# Reading a minibinder's interface with a DUF3168 protein

The surface this binder covers is made of a helix near the target's N-terminus, a threonine-rich strand near its C-terminus, and neighboring loops that display prolines and a tryptophan. The target is a bacterial DUF3168 domain-containing protein, or possibly one domain of it, and the binder is a helical minibinder of 63 residues.

Target sequence: MSAYQTLKTVLENILPEGWGFKGYEPIDETPDAVTLTMKVRSVTRLPAAPLGGYQVTWVLTITTDLPSRESADPTLFDDLIDFLSVLDTDPSLSWLGWSNAEKVAAGEEFERLAYDITLITTTTKEEA

Starting binder: SNYSPEYIALFRAKLDRFFRANLGKDPELTLAIALHFFVPGLPREEAKRLIGEVYEKVEKEAQ

A model of the two together, with the target as the first chain:
């Protein structure tokens, strides 16, 4: 099981009931529920590790299916905080931290409210 | 390994706490998380050996 598949499985296991999940960045799909998507933003070498290793920066995007900003703003904010609370309080997730959650716009015309949550993990380099 | 004994001890302590928090959960997933996210920069075979040692210790102590 790869690091990507491992993190994907972890997120699927903690996904709130009724949410959708995409283990990839969707291009042109409109969600039919609050949806969490997962993508890699960047990979950086760990300079302090003599054998090497990688820091992987992930982005989790939470977006809403709500049609109006009046209903979407408070609802998605509450959903975000609930999800972040799971990451912070579940002892089985102590290794998985988030560093920032930023309000963004999603969709083809940037019409949907979303938040980007930044996760940072490390991965093991294979021995040469 | 190029890591000092102190770094290896730190990895063991983090692994021990993690495995205790995940007792009775999916062992395949638990071991994959440890392999990929708890032992940065450790060669894979050394990482597997260390993880296996700590996992077996924690599992025995839980009996």
């Amino acid at each position: 099981m790869s690091a990507y598949q491992t993190l994907k499985t972890v997120l699927e296991n903690i996904l709130p009931e009724g949410w959708g999940f995409k283990g990839y960045e969707p291009i042109d799909e409109t969600p039919d529920a609050v949806t969490l998507t997962m993508k890699v933003r960047s990979v950086t070498r760990l300079p302090a590790a003599p054998l090497g290793g990688y820091q992987v920066t992930w982005v989790l995007t939470i977006t809403t299916d709500l049609p109006s900003r009046e209903s979407a703003d408070p609802t998605l904010f509450d959903d975000l905080i609930d999800f972040l609370s799971v990451l912070d309080t579940d002892p089985s997730l102590s290794w998985l931290g988030w560093s920032n959650a930023e309000k963004v716009a999603a969709g083809e015309e940037f019409e949907r409210l979303a938040y980007d949550i930044t996760l940072i993990t490390t991965t093991t380099k294979e021995e040469a | 390994s190029n890591y000092s004994p102190e770094y290896i001890a730190l990895f063991r302590a983090k692994l021990d706490r993690f495995f205790r928090a995940n007792l009775g959960k999916d062992p395949e997933l638990t071991l994959a998380i440890a392999l990929h996210f708890f032992v940065p920069g450790l060669p894979r075979e050394e990482a597997k050996r260390l993880i296996g040692e700590v996992y077996e210790k924690v599992e025995k102590e839980a009996q």

All structures and binding effects here are computed, so read each as a prediction rather than a measurement. Every mutant is built from, and compared with, the best design so far, called the incumbent. Substitutions are always in the binder.

## Val39His and Leu42Phe

Q: In the loop after the binder's second helix, the Val39 backbone hydrogen-bonds to target Thr124, which Leu42 only grazes. Good or bad for predicted binding: Val39His with Leu42Phe?

A: Bad, by a wide margin. The model cannot place this mutant reliably. Larger rings may crowd the loop against the target's strand, though either substitution could be responsible.

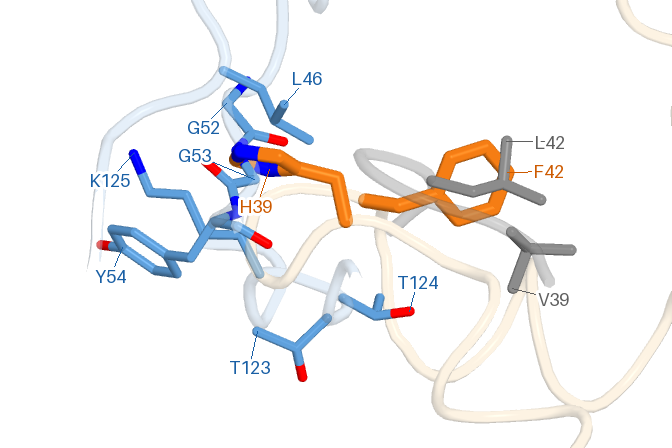
Val39His and Leu42Phe laid onto the starting pose near target Thr123 and Thr124, with old side chains gray, new ones orange and target residues blue. The close-ups each come from a single predicted structure, whose polar contacts are dashed; the text follows the consensus of the predictions, so the two can differ.

## Tyr7Phe and His36Met

Q: Tyr7, in the binder's first helix, has no steady target contact. His36, in the second, hydrogen-bonds to the backbone of target Met1 and rests on Ser2 and Ala3. What do Tyr7Phe and His36Met do to the modeled strength of the complex?

A: They are predicted to strengthen it, and this mutant becomes the incumbent. Phe7 also lacks steady contact. Met36 gives up the Met1 bond, keeps the packing, and hydrogen-bonds through its backbone to target Thr123 and Thr124. Closer pairing with that strand may help, but the credit cannot be divided.

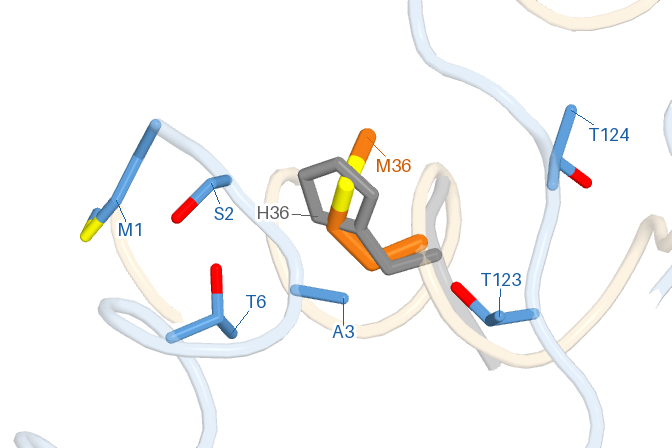
His36Met among target Met1, Ser2, Ala3, Thr123 and Thr124.

## Phe38Tyr

Q: Phe38, at the end of the binder's second helix, lies against target Trp95. Would you kindly say whether Phe38Tyr is predicted to bind more tightly or more loosely than the incumbent?

A: Far more loosely in the prediction, with no trustworthy pose. Tyrosine adds only a hydroxyl, so the site probably lacks either room or a polar partner for it.

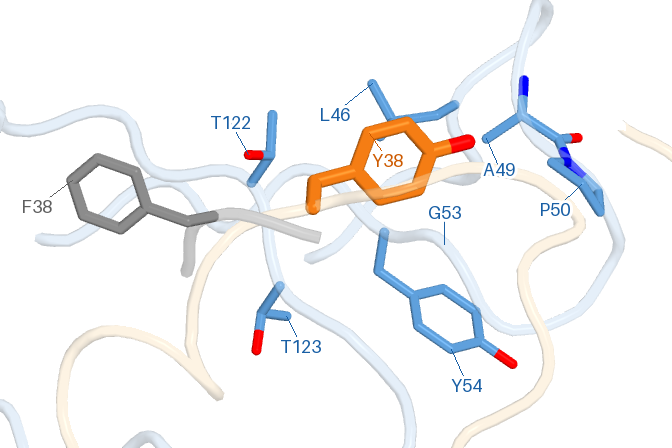
Phe38Tyr laid onto the incumbent's pose near target Leu46, Pro50 and Thr122.

## Ala21Phe and Met36Thr

Q: Binder Ala21, in the first helix, touches target Pro91, while Met36 meets Ser2, Ala3, Thr123 and Thr124. After Ala21Phe and Met36Thr, is binding predicted to be more or less avid?

A: Much less avid, it seems, and the docking is uncertain. Phenylalanine may be too large beside target Pro91, or the branched threonine may distort the binder's helix.

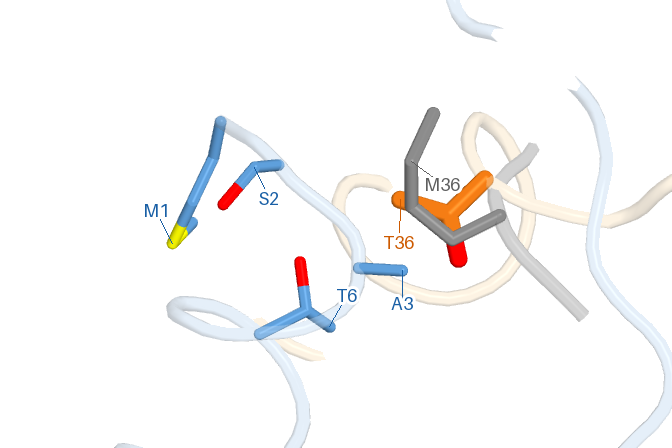
Met36Thr laid onto the incumbent's pose near target Met1, Ser2, Ala3 and Thr6.

## Phe38Met

Q: Binder Phe38 presses its ring against target Trp95. Good or bad for predicted binding: Phe38Met?

A: Very bad. Met38 still reaches Trp95, but binder Tyr3 leaves target Ala49, Lys25 stops packing against target Ser92, and Met36 loses its backbone bond to target Thr124. Together with the tyrosine result, this suggests the position needs a rigid, wholly nonpolar ring.

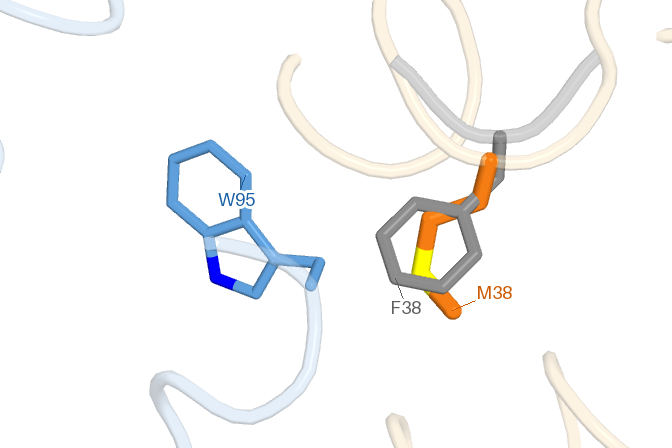
Phe38Met beside target Trp95.

## Phe18Trp and Phe37Glu

Q: Phe18, in the binder's first helix, also touches target Trp95. Phe37, in the second, nestles among target Ala3, Thr6, Trp95 and Thr121, with a backbone hydrogen bond to Thr122. What do Phe18Trp and Phe37Glu do to the modeled complex?

A: They are predicted to weaken it greatly, and no dependable arrangement emerges. Burying a charge in this largely nonpolar pocket is probably costly, although the bulkier Trp18 may contribute.

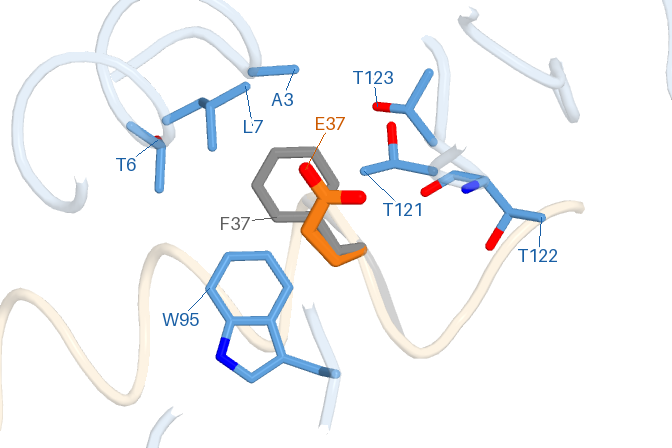
Phe37Glu laid onto the incumbent's pose among target Ala3, Thr6, Trp95 and Thr121.

## Asn22Ser

Q: Asn22, late in the binder's first helix, leans on target Ser92. Could you tell me whether Asn22Ser is expected to bind more tightly or more loosely?

A: More tightly, the model says, so Ser22 is carried forward. It hardly reaches Ser92, and binder Val39 loses its backbone bond to target Thr124. These contacts do not explain the gain, though a smaller side chain might let the target's loop settle more comfortably.

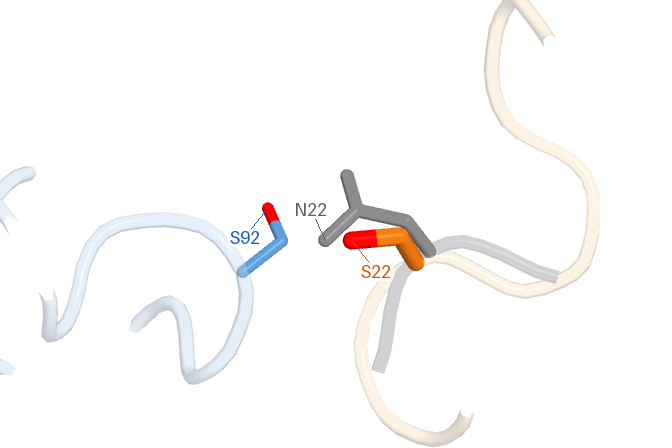
Asn22Ser beside target Ser92.

## Leu29Ile and Ile33Phe

Q: Along the binder's second helix, Leu29 covers target Thr9 and Val10, and Ile33 covers Val10 and Trp95. After Leu29Ile and Ile33Phe, is modeled binding more or less avid?

A: Far less avid in the model, which finds no convincing pose. Both positions stay hydrophobic, so shape is the likely problem: shifted branching, a larger ring or both may spoil the fit against the target's helix.

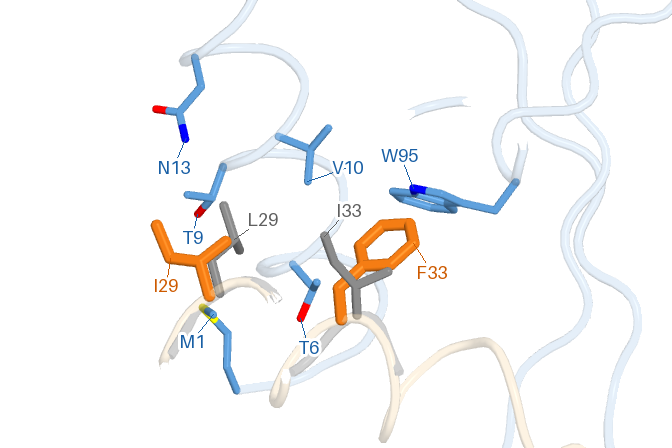
Leu29Ile and Ile33Phe laid onto the incumbent's pose near target Thr9, Val10 and Trp95.

## Phe18Trp and Arg44Ser

Q: Binder Phe18 sits on target Trp95. Arg44, in the third helix, hydrogen-bonds to the backbone of target Lys125 and touches Glu127. Good or bad for predicted binding: Phe18Trp with Arg44Ser?

A: Decidedly bad. Trp18 contacts target Ser92 as well as Trp95, while Ser44 only brushes Glu126. Losing a long, positive side chain beside the target's acidic tail could outweigh the added packing, or tryptophan itself may fit poorly.

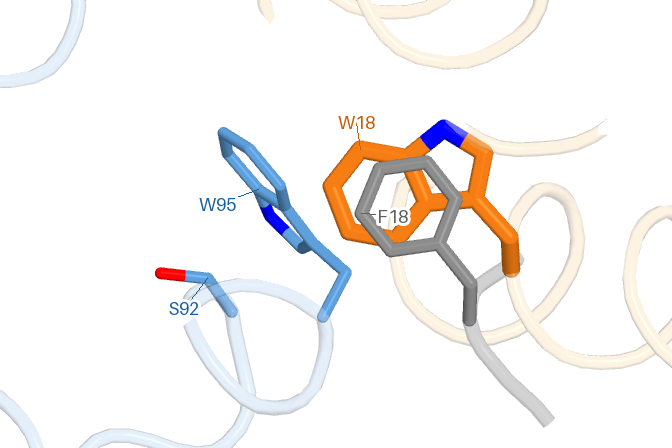
Phe18Trp beside target Ser92 and Trp95.

## Phe18Ile and Lys48Arg

Q: Binder Phe18 contacts target Trp95, and Lys48, in the third helix, forms a salt bridge with target Glu127. What do Phe18Ile and Lys48Arg do to the predicted strength of the complex?

A: They weaken it severely in the model, leaving the binder's placement in doubt. Arginine preserves the charge, so suspicion falls on the lost ring at position 18, but that substitution is not tested alone.

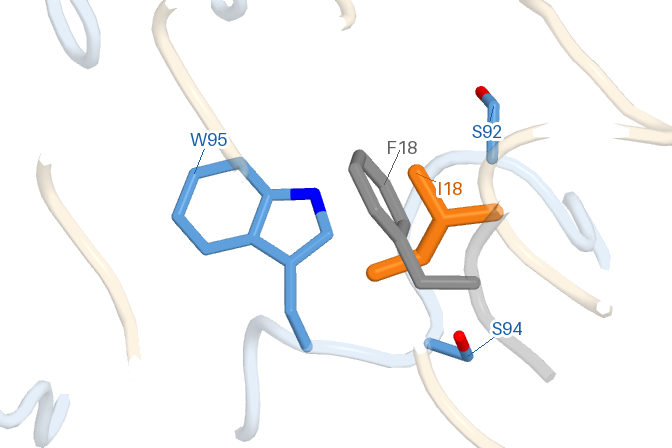
Phe18Ile near target Ser92, Ser94 and Trp95.

## Ala32Glu and Met36His

Q: Ala32, in the binder's second helix, scarcely meets target Met1 and Thr6. Met36 rests on target Ser2 and Ala3, with backbone bonds to Thr123 and Thr124. Would you be so kind as to say whether Ala32Glu with Met36His is predicted to bind more tightly or more loosely?

A: More tightly, by prediction, and both substitutions join the incumbent. Glu32 packs against target Met1. The restored His36 regains its bond to the Met1 backbone and keeps the Ser2, Ala3 and Thr123 contacts, though not the Thr124 bond. Together they plausibly hold the target's N-terminus better.

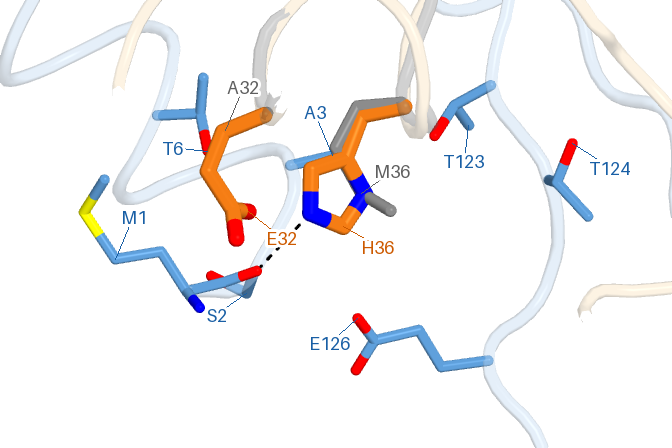
Ala32Glu and Met36His near target Met1, Ser2, Ala3 and Thr123.

## Gly41Arg

Q: Gly41, in the binder's loop, makes a backbone hydrogen bond to target Thr124. After Gly41Arg, is binding expected to be more or less avid?

A: Much less avid, the model indicates. Arg41 loses that bond and merely skims target Leu46. Binder Tyr3 also leaves target Ala49 and Pro50, and Lys25 loses its hydrogen bond to target Ser92. Glycine probably permits a turn or close approach that arginine cannot.

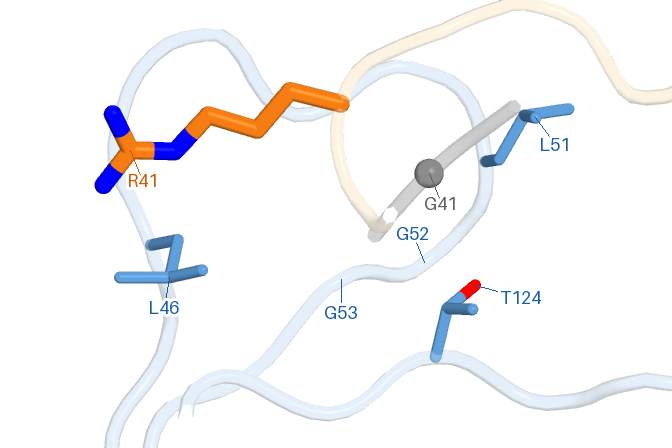
Gly41Arg near target Leu46, Leu51 and Thr124.

## Phe37Leu and Arg44His

Q: Binder Phe37 fills the pocket of target Ala3, Thr6, Trp95 and Thr121, and Arg44 now forms a salt bridge with target Glu126. Good or bad for predicted binding: Phe37Leu with Arg44His?

A: Very bad. Leu37 keeps the pocket contacts and adds target Leu7, but His44 only packs against Glu126. Binder Asn2, Tyr3 and Pro40 lose touch with target Pro50, Ala49 and Leu46, respectively. The missing ring, the missing charge or both may shift the binder.

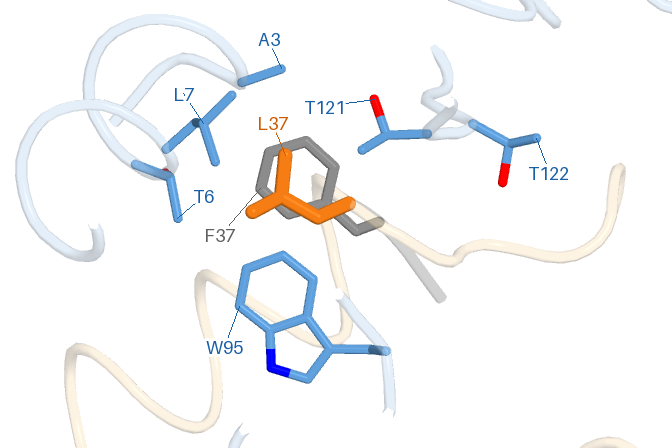
Phe37Leu among target Ala3, Thr6, Leu7, Trp95 and Thr121.

## Glu32Asn and His36Phe

Q: Binder Glu32 lies on target Met1. His36 hydrogen-bonds to target Met1 and Thr123 and covers Ser2 and Ala3. What do Glu32Asn and His36Phe do to the modeled strength of the complex?

A: Nothing notable is predicted, so the incumbent stays. Asn32 still touches Met1. Phe36 trades histidine's hydrogen bonds for packing on target Met1 and Glu126 and a backbone bond to Thr124, while keeping Ser2 and Ala3. The gains and losses may simply cancel.

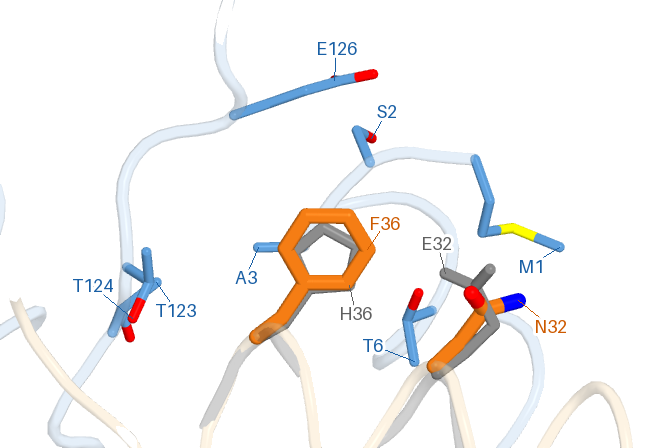
Glu32Asn and His36Phe near target Met1, Ser2, Ala3, Thr124 and Glu126.

## Glu32Tyr and Arg44Tyr

Q: Binder Glu32 touches target Met1, and Arg44 pairs with target Glu126. Please tell me, is Glu32Tyr with Arg44Tyr predicted to bind more tightly or more loosely?

A: Far more loosely, in the computation. Tyr32 hydrogen-bonds to the target's Met1 backbone and touches Met1, Ser2 and Thr6, while Tyr44 lies on Glu126 and Glu127. Yet the salt bridge is gone, and binder Asn2, Tyr3 and Leu29 lose contacts. Local gains may come at the expense of the overall fit.

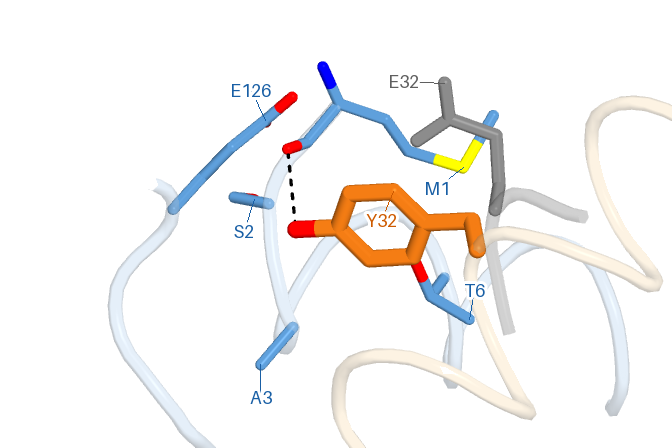
Glu32Tyr near target Met1, Ser2 and Thr6.

## Ser22Leu and Pro40Ala

Q: Binder Ser22 lightly touches target Ser92, and Pro40, in the loop, rests on target Leu46 and Thr122. After Ser22Leu and Pro40Ala, is predicted binding more or less avid?

A: Much less avid, it seems. Leu22 packs against Ser92, while binder Lys25 loses its salt bridge to target Asp90 and its hydrogen bond to Ser92. Ala40 exchanges target Leu46 for Thr123. Leucine may displace the lysine, and removing proline may slacken the loop.

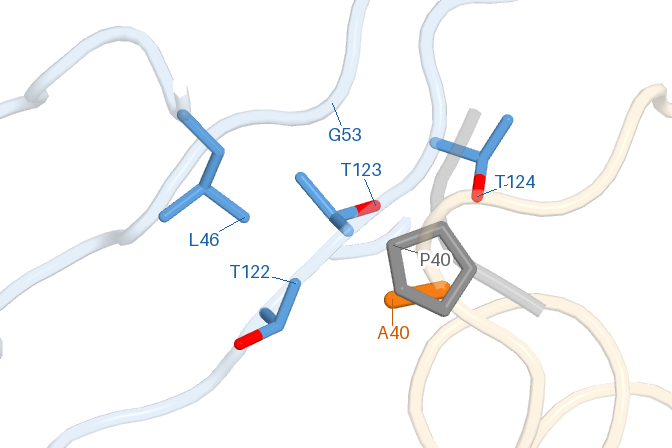
Pro40Ala near target Leu46, Thr122 and Thr123.

## Lys25Arg and Glu32Pro

Q: Lys25, between the binder's first two helices, forms a salt bridge with target Asp90 and a hydrogen bond with Ser92. Glu32 meets target Met1. Good or bad for predicted binding: Lys25Arg with Glu32Pro?

A: Bad, though not drastically. Both new residues keep the old contacts, so these offer no explanation. Proline lacks a backbone NH and may strain the helix.

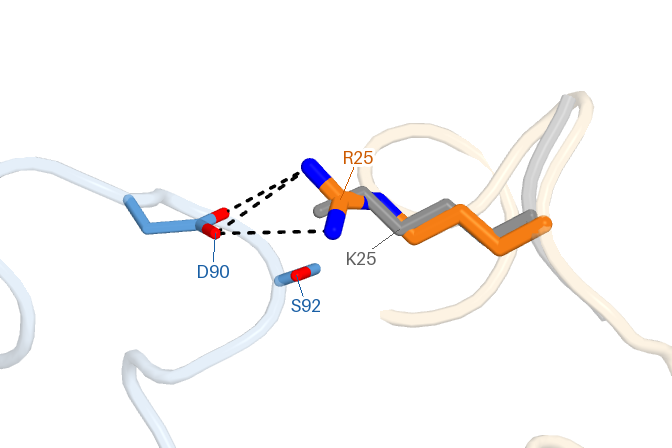
Lys25Arg beside target Asp90 and Ser92.

## Phe37His

Q: Binder Phe37 sits among target Ala3, Thr6, Trp95 and Thr121. What does Phe37His do to the predicted strength of the complex?

A: It weakens it in the model. His37 hydrogen-bonds to the backbones of target Ala3 and Thr122 but loses Thr121, and binder Asn2 and Tyr3 leave target Ala49 and Pro50. The new bonds apparently do not repay replacing a nonpolar ring with a smaller, polar one.

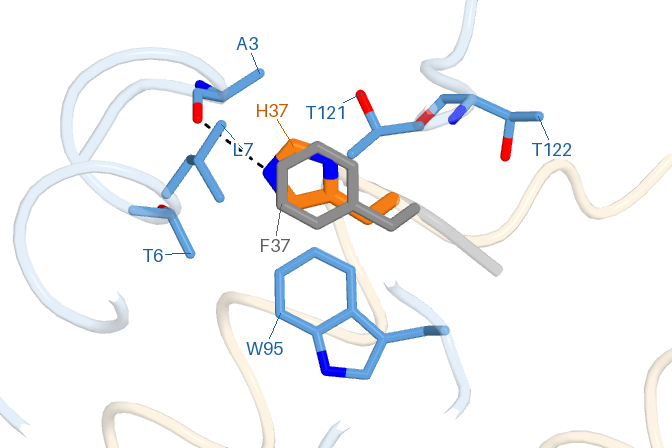
Phe37His among target Ala3, Thr6, Trp95, Thr121 and Thr122.

## The resulting design

The best design carries Tyr7Phe, Asn22Ser and Ala32Glu, with position 36 back at histidine. It is predicted to bind far better than the start, through a confidently modeled interface in which Phe7 now touches target Ala48.

Final binder: SNYSPEFIALFRAKLDRFFRASLGKDPELTLEIALHFFVPGLPREEAKRLIGEVYEKVEKEAQ

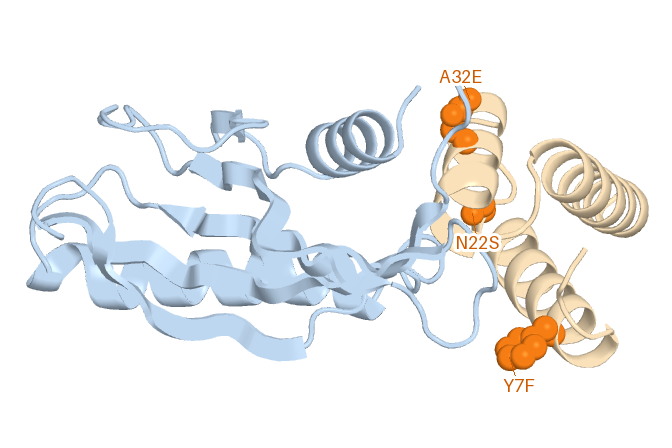
The whole final complex, with the target pale blue, the binder pale orange and side chains that differ from the start as orange spheres.

## What this target wants

The predictions favor a closely fitted nonpolar core around target Trp95 and the first helix, supplied by binder Phe18, Leu29, Ile33, Phe37 and Phe38. Single substitutions support phenylalanine at 37 and 38, while evidence for the others comes only from pairs.

Along the target's strand, they favor keeping the binder's Val39, Pro40 and Gly41 loop, whose backbone hydrogen-bonds to target Thr124. At the rim, they favor a small Ser22, with positive Lys25 and Arg44 facing target Asp90 and Glu126. The target's N-terminus is more accommodating: Glu32 with His36 and Asn32 with Phe36 fare about equally.

The modeled results argue against polar or reshaped side chains in the core, bulk in the loop, and changes that add local contacts while pulling binder Asn2 and Tyr3 away from target Ala49 and Pro50.